# A nanobody against a superinfection exclusion protein

Our target is a superinfection exclusion protein. The site we are looking at spans helices, strands and loops, and it mixes exposed hydrophobic side chains with many acidic ones.

Here is the target: MSSRIFDLKFRVWHVPQVPGKMFTVEVPTYAEAERLKSSLADYDLFQYENNIKPDYCNASGIQIYQHDLCDAELIEMGLEDRWVDIEDDQDLQDYLDHIRSTGWEIKS

And here is the starting nanobody: EVQLVESGGGLVQTGDSLRLSCAASGSISFPMTMAWFRQAPGKQRELVARVRTAIDRYYADFAKVRFTISRDTAKQTVYLQMSSLRPEDTAVYYCAVLRFSTIYWGQGTQVTVSS

All structures and effects here come from computation, and none from experiment. Numbering runs sequentially along each chain, without an antibody scheme, and mutations are always in the binder.

At the start, the binder's CDR1 lies against target V84, I86 and Y95, while CDR2 reaches target W13, L79 and D81. Binder T33, A35, F37, L98 and I103 surround the target's M77.

## CDR2 and the target's strands

Round 1 is R52H/T53G/S101N. Binder R52 rests on target L79, forms a salt bridge with D81 and hydrogen-bonds to the D81 and W83 backbones. T53 meets target W13 and D85, while S101 grazes Q66, D68, L69 and E73.

The modelled interface improves, and this becomes our working design. H52 keeps L79 and the W83 bond and adds V84, and N101 settles against L69. Binder A54 now reaches target W13 and D85, so perhaps glycine lets the loop sit closer.

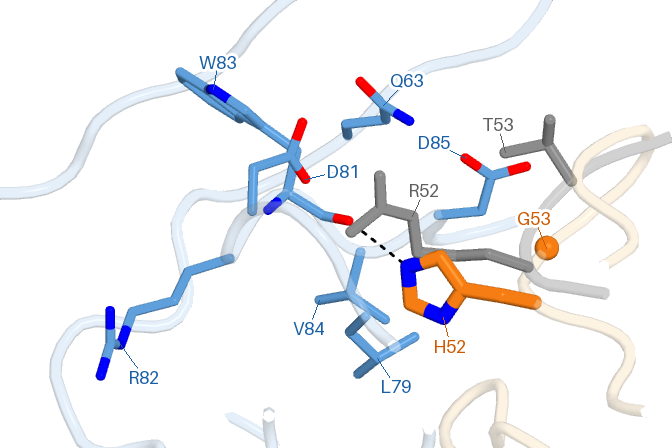
R52H/T53G near target L79, W83 and D85, with old side chains gray, new ones orange and target residues blue. Only one of the repeated predictions is pictured each time, with dashes for its possible hydrogen bonds; the description keeps to bonds found in a majority of the models.

## The aromatic contacts and the M77 patch

Round 2 brings F30E/R50I/F100V. Binder F30 lies on target V84, I86 and Y95, and R50 touches L79 and bonds to the M77 and G78 backbones. F100 leans on target Y95 and H98, its backbone bonded to Q66.

This variant is predicted to bind far worse, and it cannot be placed reliably. Losing two rings and putting a charge on a hydrophobic patch are plausible causes.

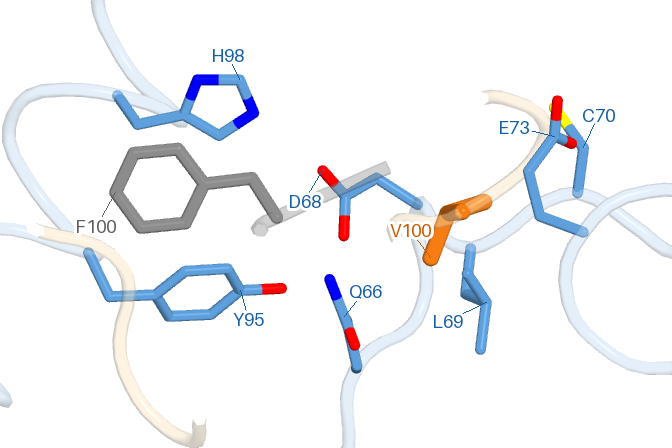
F100V, laid onto the earlier pose, near target Q66, Y95 and H98.

In round 3 we have V97I/I103W. Binder V97 only brushes target M77, while I103 sits against E73, E76 and M77.

The result is a much poorer predicted binder, with no dependable structure to inspect. Tryptophan may be too bulky to lie against this helix.

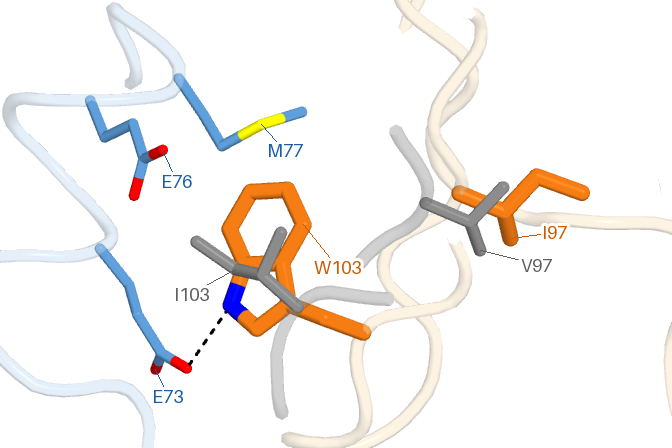
V97I/I103W beside target E73, E76 and M77.

Round 4 is T33D/F100W/N101D. The old residues contact target M77, the Q66, Y95 and H98 group, and L69, respectively.

The modelled interface deteriorates sharply. W100 keeps the old contacts and adds D94, but D33 hardly reaches M77, and D101 sits close to target D68. Three contacts elsewhere also go. I suspect that this acidic surface repels the new carboxylates.

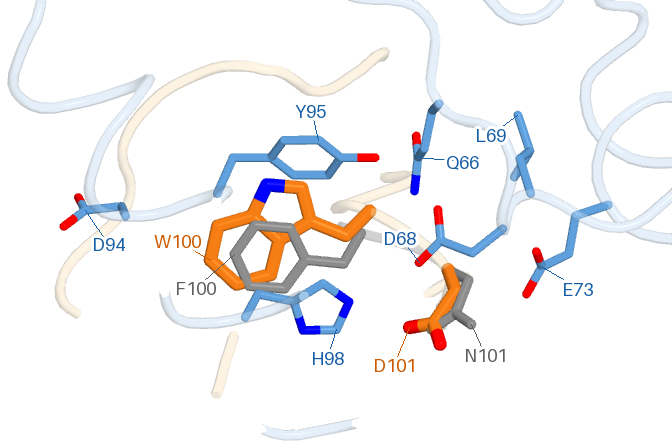
F100W/N101D near target D68, Y95 and H98.

## CDR1 and its neighbouring loops

Round 5 pairs two leucines, S29L/G53L. Binder S29 hydrogen-bonds to target D94, and G53 just skims D85.

Predicted binding is much worse. L53 does rest on D85, but L29 finds no stable partner, and binder F30 and A35 lose target I86 and M77. Leucine cannot replace serine's hydroxyl, and the added bulk may shift the binder.

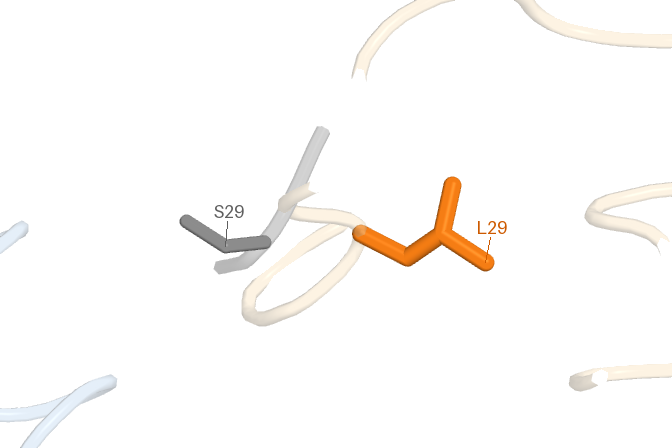
S29L, with the old binder laid onto the new pose and no target residue close enough to draw.

Round 6 is I28T/P31I. Binder I28 has no lasting contact, whereas P31 lies against target D85, I86 and D91.

We get a better predicted binder, and both mutations carry forward. Neither new residue holds on to the target, and S29 loses its D94 bond. Binder F30 trades V84 and I86 for D94, and M32 gains Y95. Removing proline may let the loop rearrange, but the contacts alone don't explain the gain.

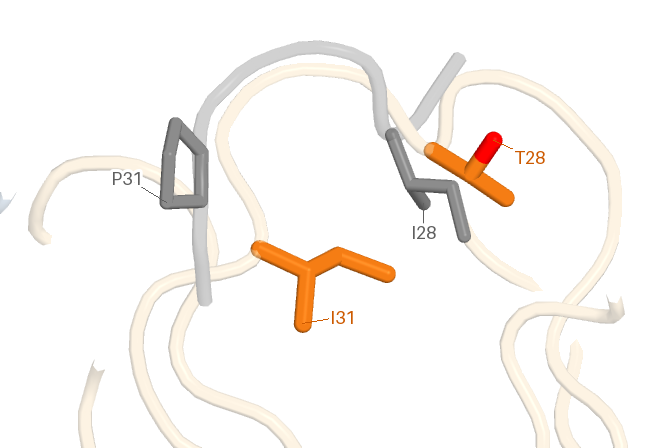
I28T/P31I, with the old binder laid onto the new pose and no target residue close enough to draw.

For round 7, consider G53Y/F100H/I103K. Binder G53 grazes target D85, F100 meets Q66, Y95 and H98, and I103 covers E73, E76 and M77.

The variant is predicted to bind far worse, and its placement is uncertain. Lysine might seem suited to two glutamates, but hydrophobic cover for M77 may matter more. Either of the other mutations could also be responsible.

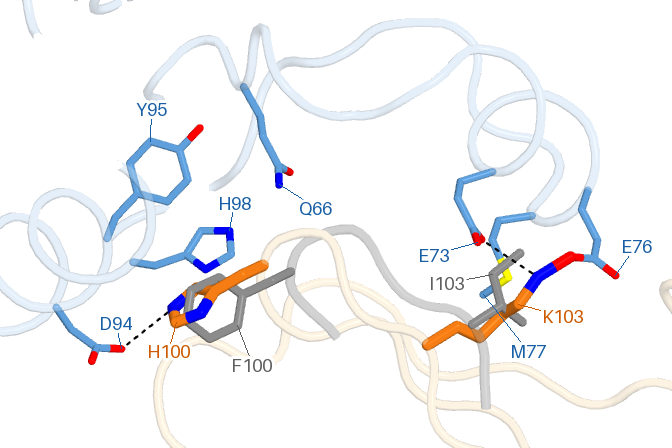
F100H/I103K near target E76, M77, Y95 and H98.

Round 8 makes M32T/I55F. Binder M32 touches target V84 and Y95, and I55 touches W13.

Predicted binding is about the same, so the working design stays. T32 keeps only V84, F55 adds A59 to W13, and binder F30 moves from D94 back to V84 and I86. The gains and losses may simply cancel.

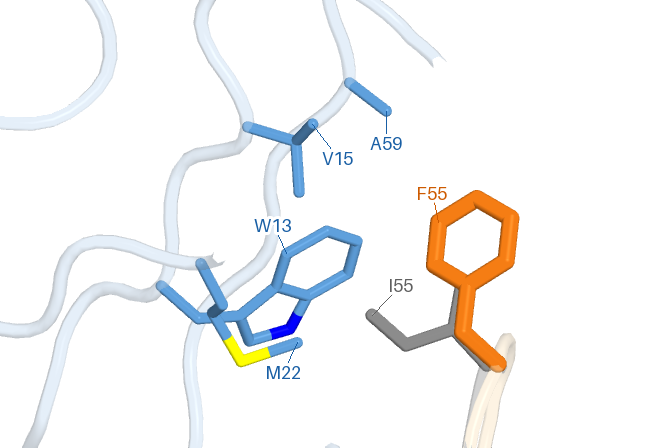
I55F among target W13, V15, M22 and A59.

## Along the target's helices

Round 9 combines F30L/A96L/V97F/L98F. Binder F30 sits on target D91, D94 and Y95. A96 and V97 scarcely reach target M77, and L98 fits against L69, E73 and M77.

This is a far poorer predicted binder, with no trustworthy binding geometry. Enlarging three consecutive residues could crowd M77 or disturb the base of CDR3.

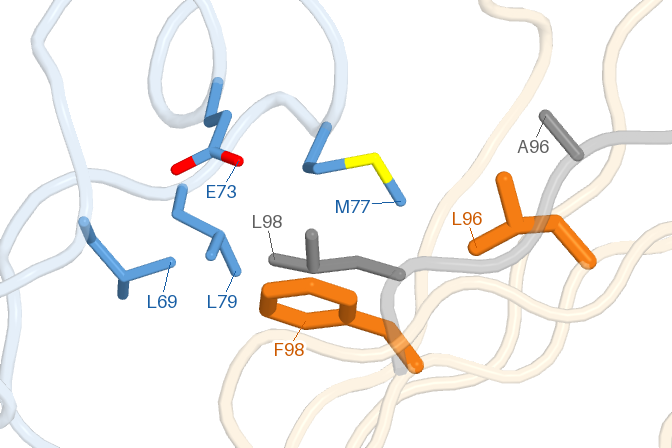
A96L/L98F near target L69, E73 and M77.

Round 10 is F30Y/I103M. Binder F30 still contacts target D91, D94 and Y95, and I103 contacts E73, E76 and M77.

The modelled interface deteriorates. Both new residues keep those partners, and Y30 even adds a hydrogen bond to the D91 backbone. Target M77 gains binder R50 but loses L98, which may be a poor exchange, though the cause is unclear.

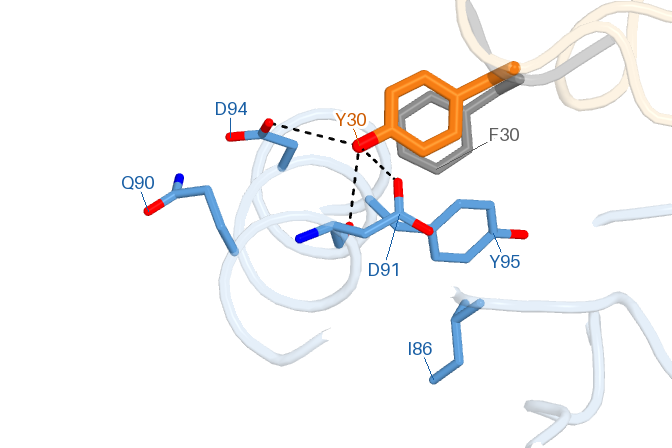
F30Y beside target D91, D94 and Y95.

In round 11 we see T33V/G53A/L98K/I103V. Binder T33, L98 and I103 all border target M77, with L98 also on L69 and E73, and I103 on E73 and E76. G53 brushes target D85.

It is predicted to bind much worse, and no reliable complex emerges. My inference is that burying a lysine beside M77 is costly, although nothing isolates that change.

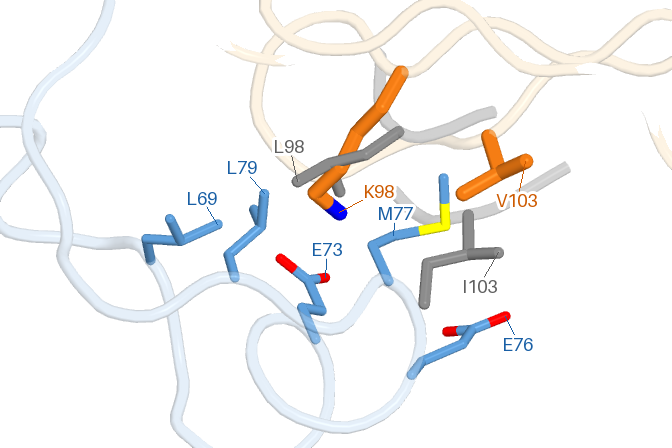
L98K/I103V near target L69, E73, E76 and M77.

## The L79 loop and the V84 patch

Round 12 is M32S/H52L/Y58K/R99K. Binder M32 contacts target V84 and Y95, and H52 touches L79 and bonds to the W83 backbone. Binder Y58 and R99 have no consistent partner.

The variant is predicted to bind better and becomes the working design. L52 gives up the hydrogen bond and spans L79 and V84, while K58 forms a salt bridge with target E80. S32 keeps V84, and K99 stays free. Binder S29 also regains its D94 bond, and F30 reaches target I64. Hydrophobic packing with a charge pair beside it probably helps, but we can't divide the credit.

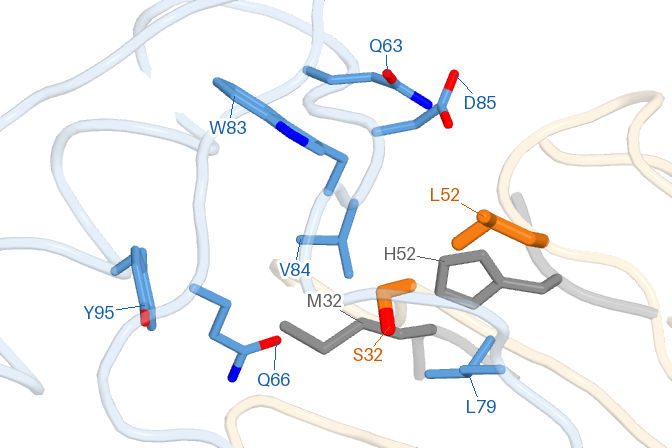
M32S/H52L near target L79, W83, V84 and Y95.

Round 13 gives us S29K/F30I/F100Y/N101Q. Binder S29 bonds to target D94, and F30 nestles among I64, V84, D91 and Y95. F100 meets target Q66, D94, Y95 and H98, while N101 touches L69 and bonds to the D68 backbone.

The modelled interface deteriorates greatly. K29 makes a salt bridge to D94 and Q101 bonds to H98, but I30 keeps only D91, and Y100 loses D94. The new polar contacts apparently cannot pay for the lost packing.

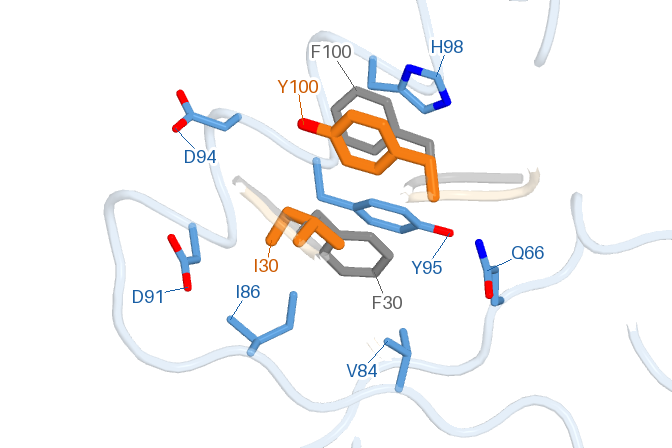
F30I/F100Y near target V84, D91, Y95 and H98.

Round 14 is F30M/S32T/R50H. Binder F30 occupies that same pocket, and S32 touches target V84. R50 rests on target L79, bonds to the G78 backbone and pairs with E80.

Here we have a poorer predicted binder. T32 keeps V84, but M30 loses I64 and V84. H50 bonds to the M77 backbone and gives up L79 and E80. Both the emptier pocket and the missing salt bridge could contribute.

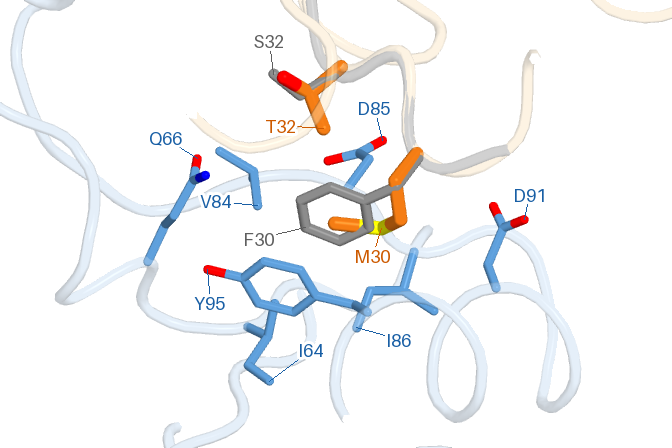
F30M/S32T near target I64, V84, D91 and Y95.

Round 15 makes F30Y/G53P. Binder F30 again starts among target I64, V84, D91 and Y95, with G53 lightly touching D85.

Predicted binding is far worse. Y30 exchanges I64 for I86 and loses its backbone bond to D91, P53 presses on D85, and binder S29 lets go of D94. Proline may constrain CDR2, or the added hydroxyl may displace CDR1.

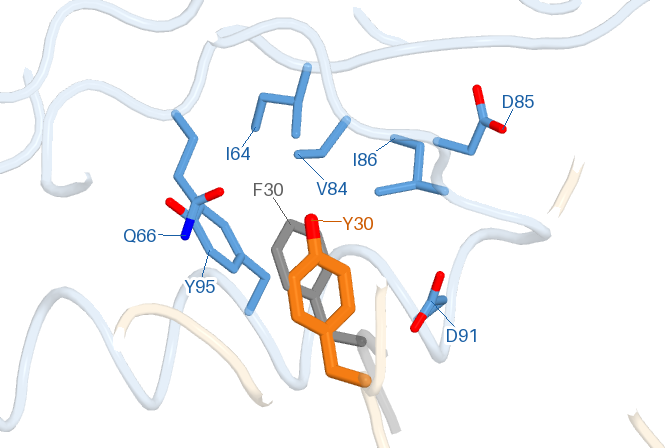
F30Y among target I64, V84, I86 and Y95.

## CDR2 and the D68 edge

Round 16 is L52F/L98P/N101D. Binder L52 covers target L79 and V84, L98 covers L69 and M77, and N101 holds D68 and L69.

We get a much poorer predicted binder. F52 keeps both partners, but P98 loses L69, D101 leaves D68 and L69, and binder K58 loses its salt bridge. Proline plausibly distorts CDR3, while target D68 may repel the aspartate.

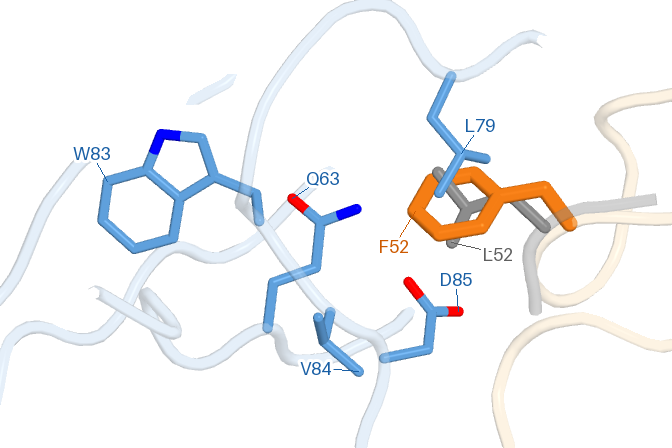
L52F beside target L79, W83 and V84.

Round 17 brings L52M/F100W/N101R. Binder L52 lies on target L79 and V84, F100 meets Q66, D94, Y95 and H98, and N101 meets D68 and L69.

This one is predicted to bind worse. M52 adds D85, but W100 loses D94, and R101 touches D68 without the backbone bond or the L69 contact. At this edge, fit may count for more than opposite charge.

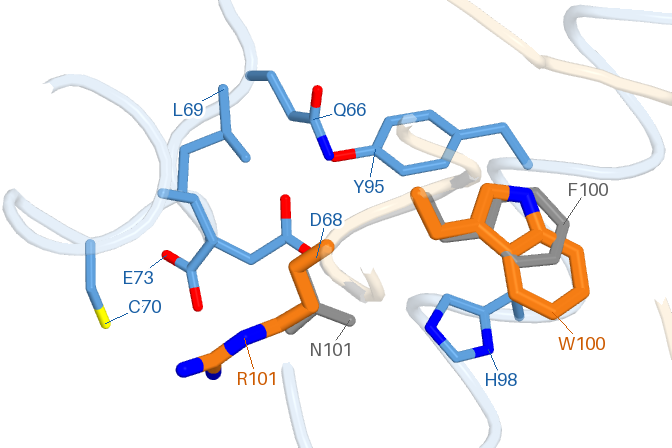
F100W/N101R near target D68, L69, Y95 and H98.

## The whole interface

The best design overall comes from round 12, and it is predicted to bind far better than the start, with a confidently modelled interface. It carries I28T/P31I/M32S/R52L/T53G/Y58K/R99K/S101N.

Its sequence is: EVQLVESGGGLVQTGDSLRLSCAASGSTSFISTMAWFRQAPGKQRELVARVLGAIDRKYADFAKVRFTISRDTAKQTVYLQMSSLRPEDTAVYYCAVLKFNTIYWGQGTQVTVSS

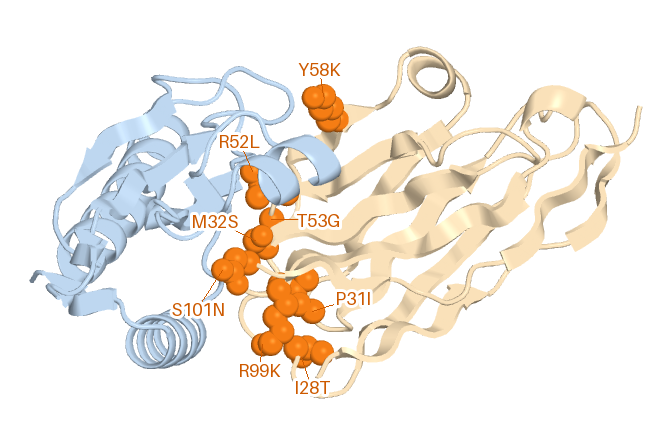
The final complex, with the target pale blue, the binder pale orange and side chains that differ from the start as orange spheres.

So what does this target want? The mutations always come in groups, so each preference is an inference. The predictions favor phenylalanine at binder positions 30 and 100, both against target Y95. Every variant that replaces either one does worse, even with another aromatic ring. Around target M77, they favor keeping the uncharged lining of binder T33, A35, F37, L98 and I103.

In CDR2, they favor leucine at 52 over target L79 and V84, glycine at 53, and positive side chains at 50 and 58 facing target E80. At the edges, the small polar binder residues S29 and N101 supply hydrogen bonds to target D94 and D68.

The predictions argue against new acidic residues facing this site, against extra bulk, charge or proline at the CDR3 positions around target M77, and against giving up hydrophobic packing to gain a polar contact.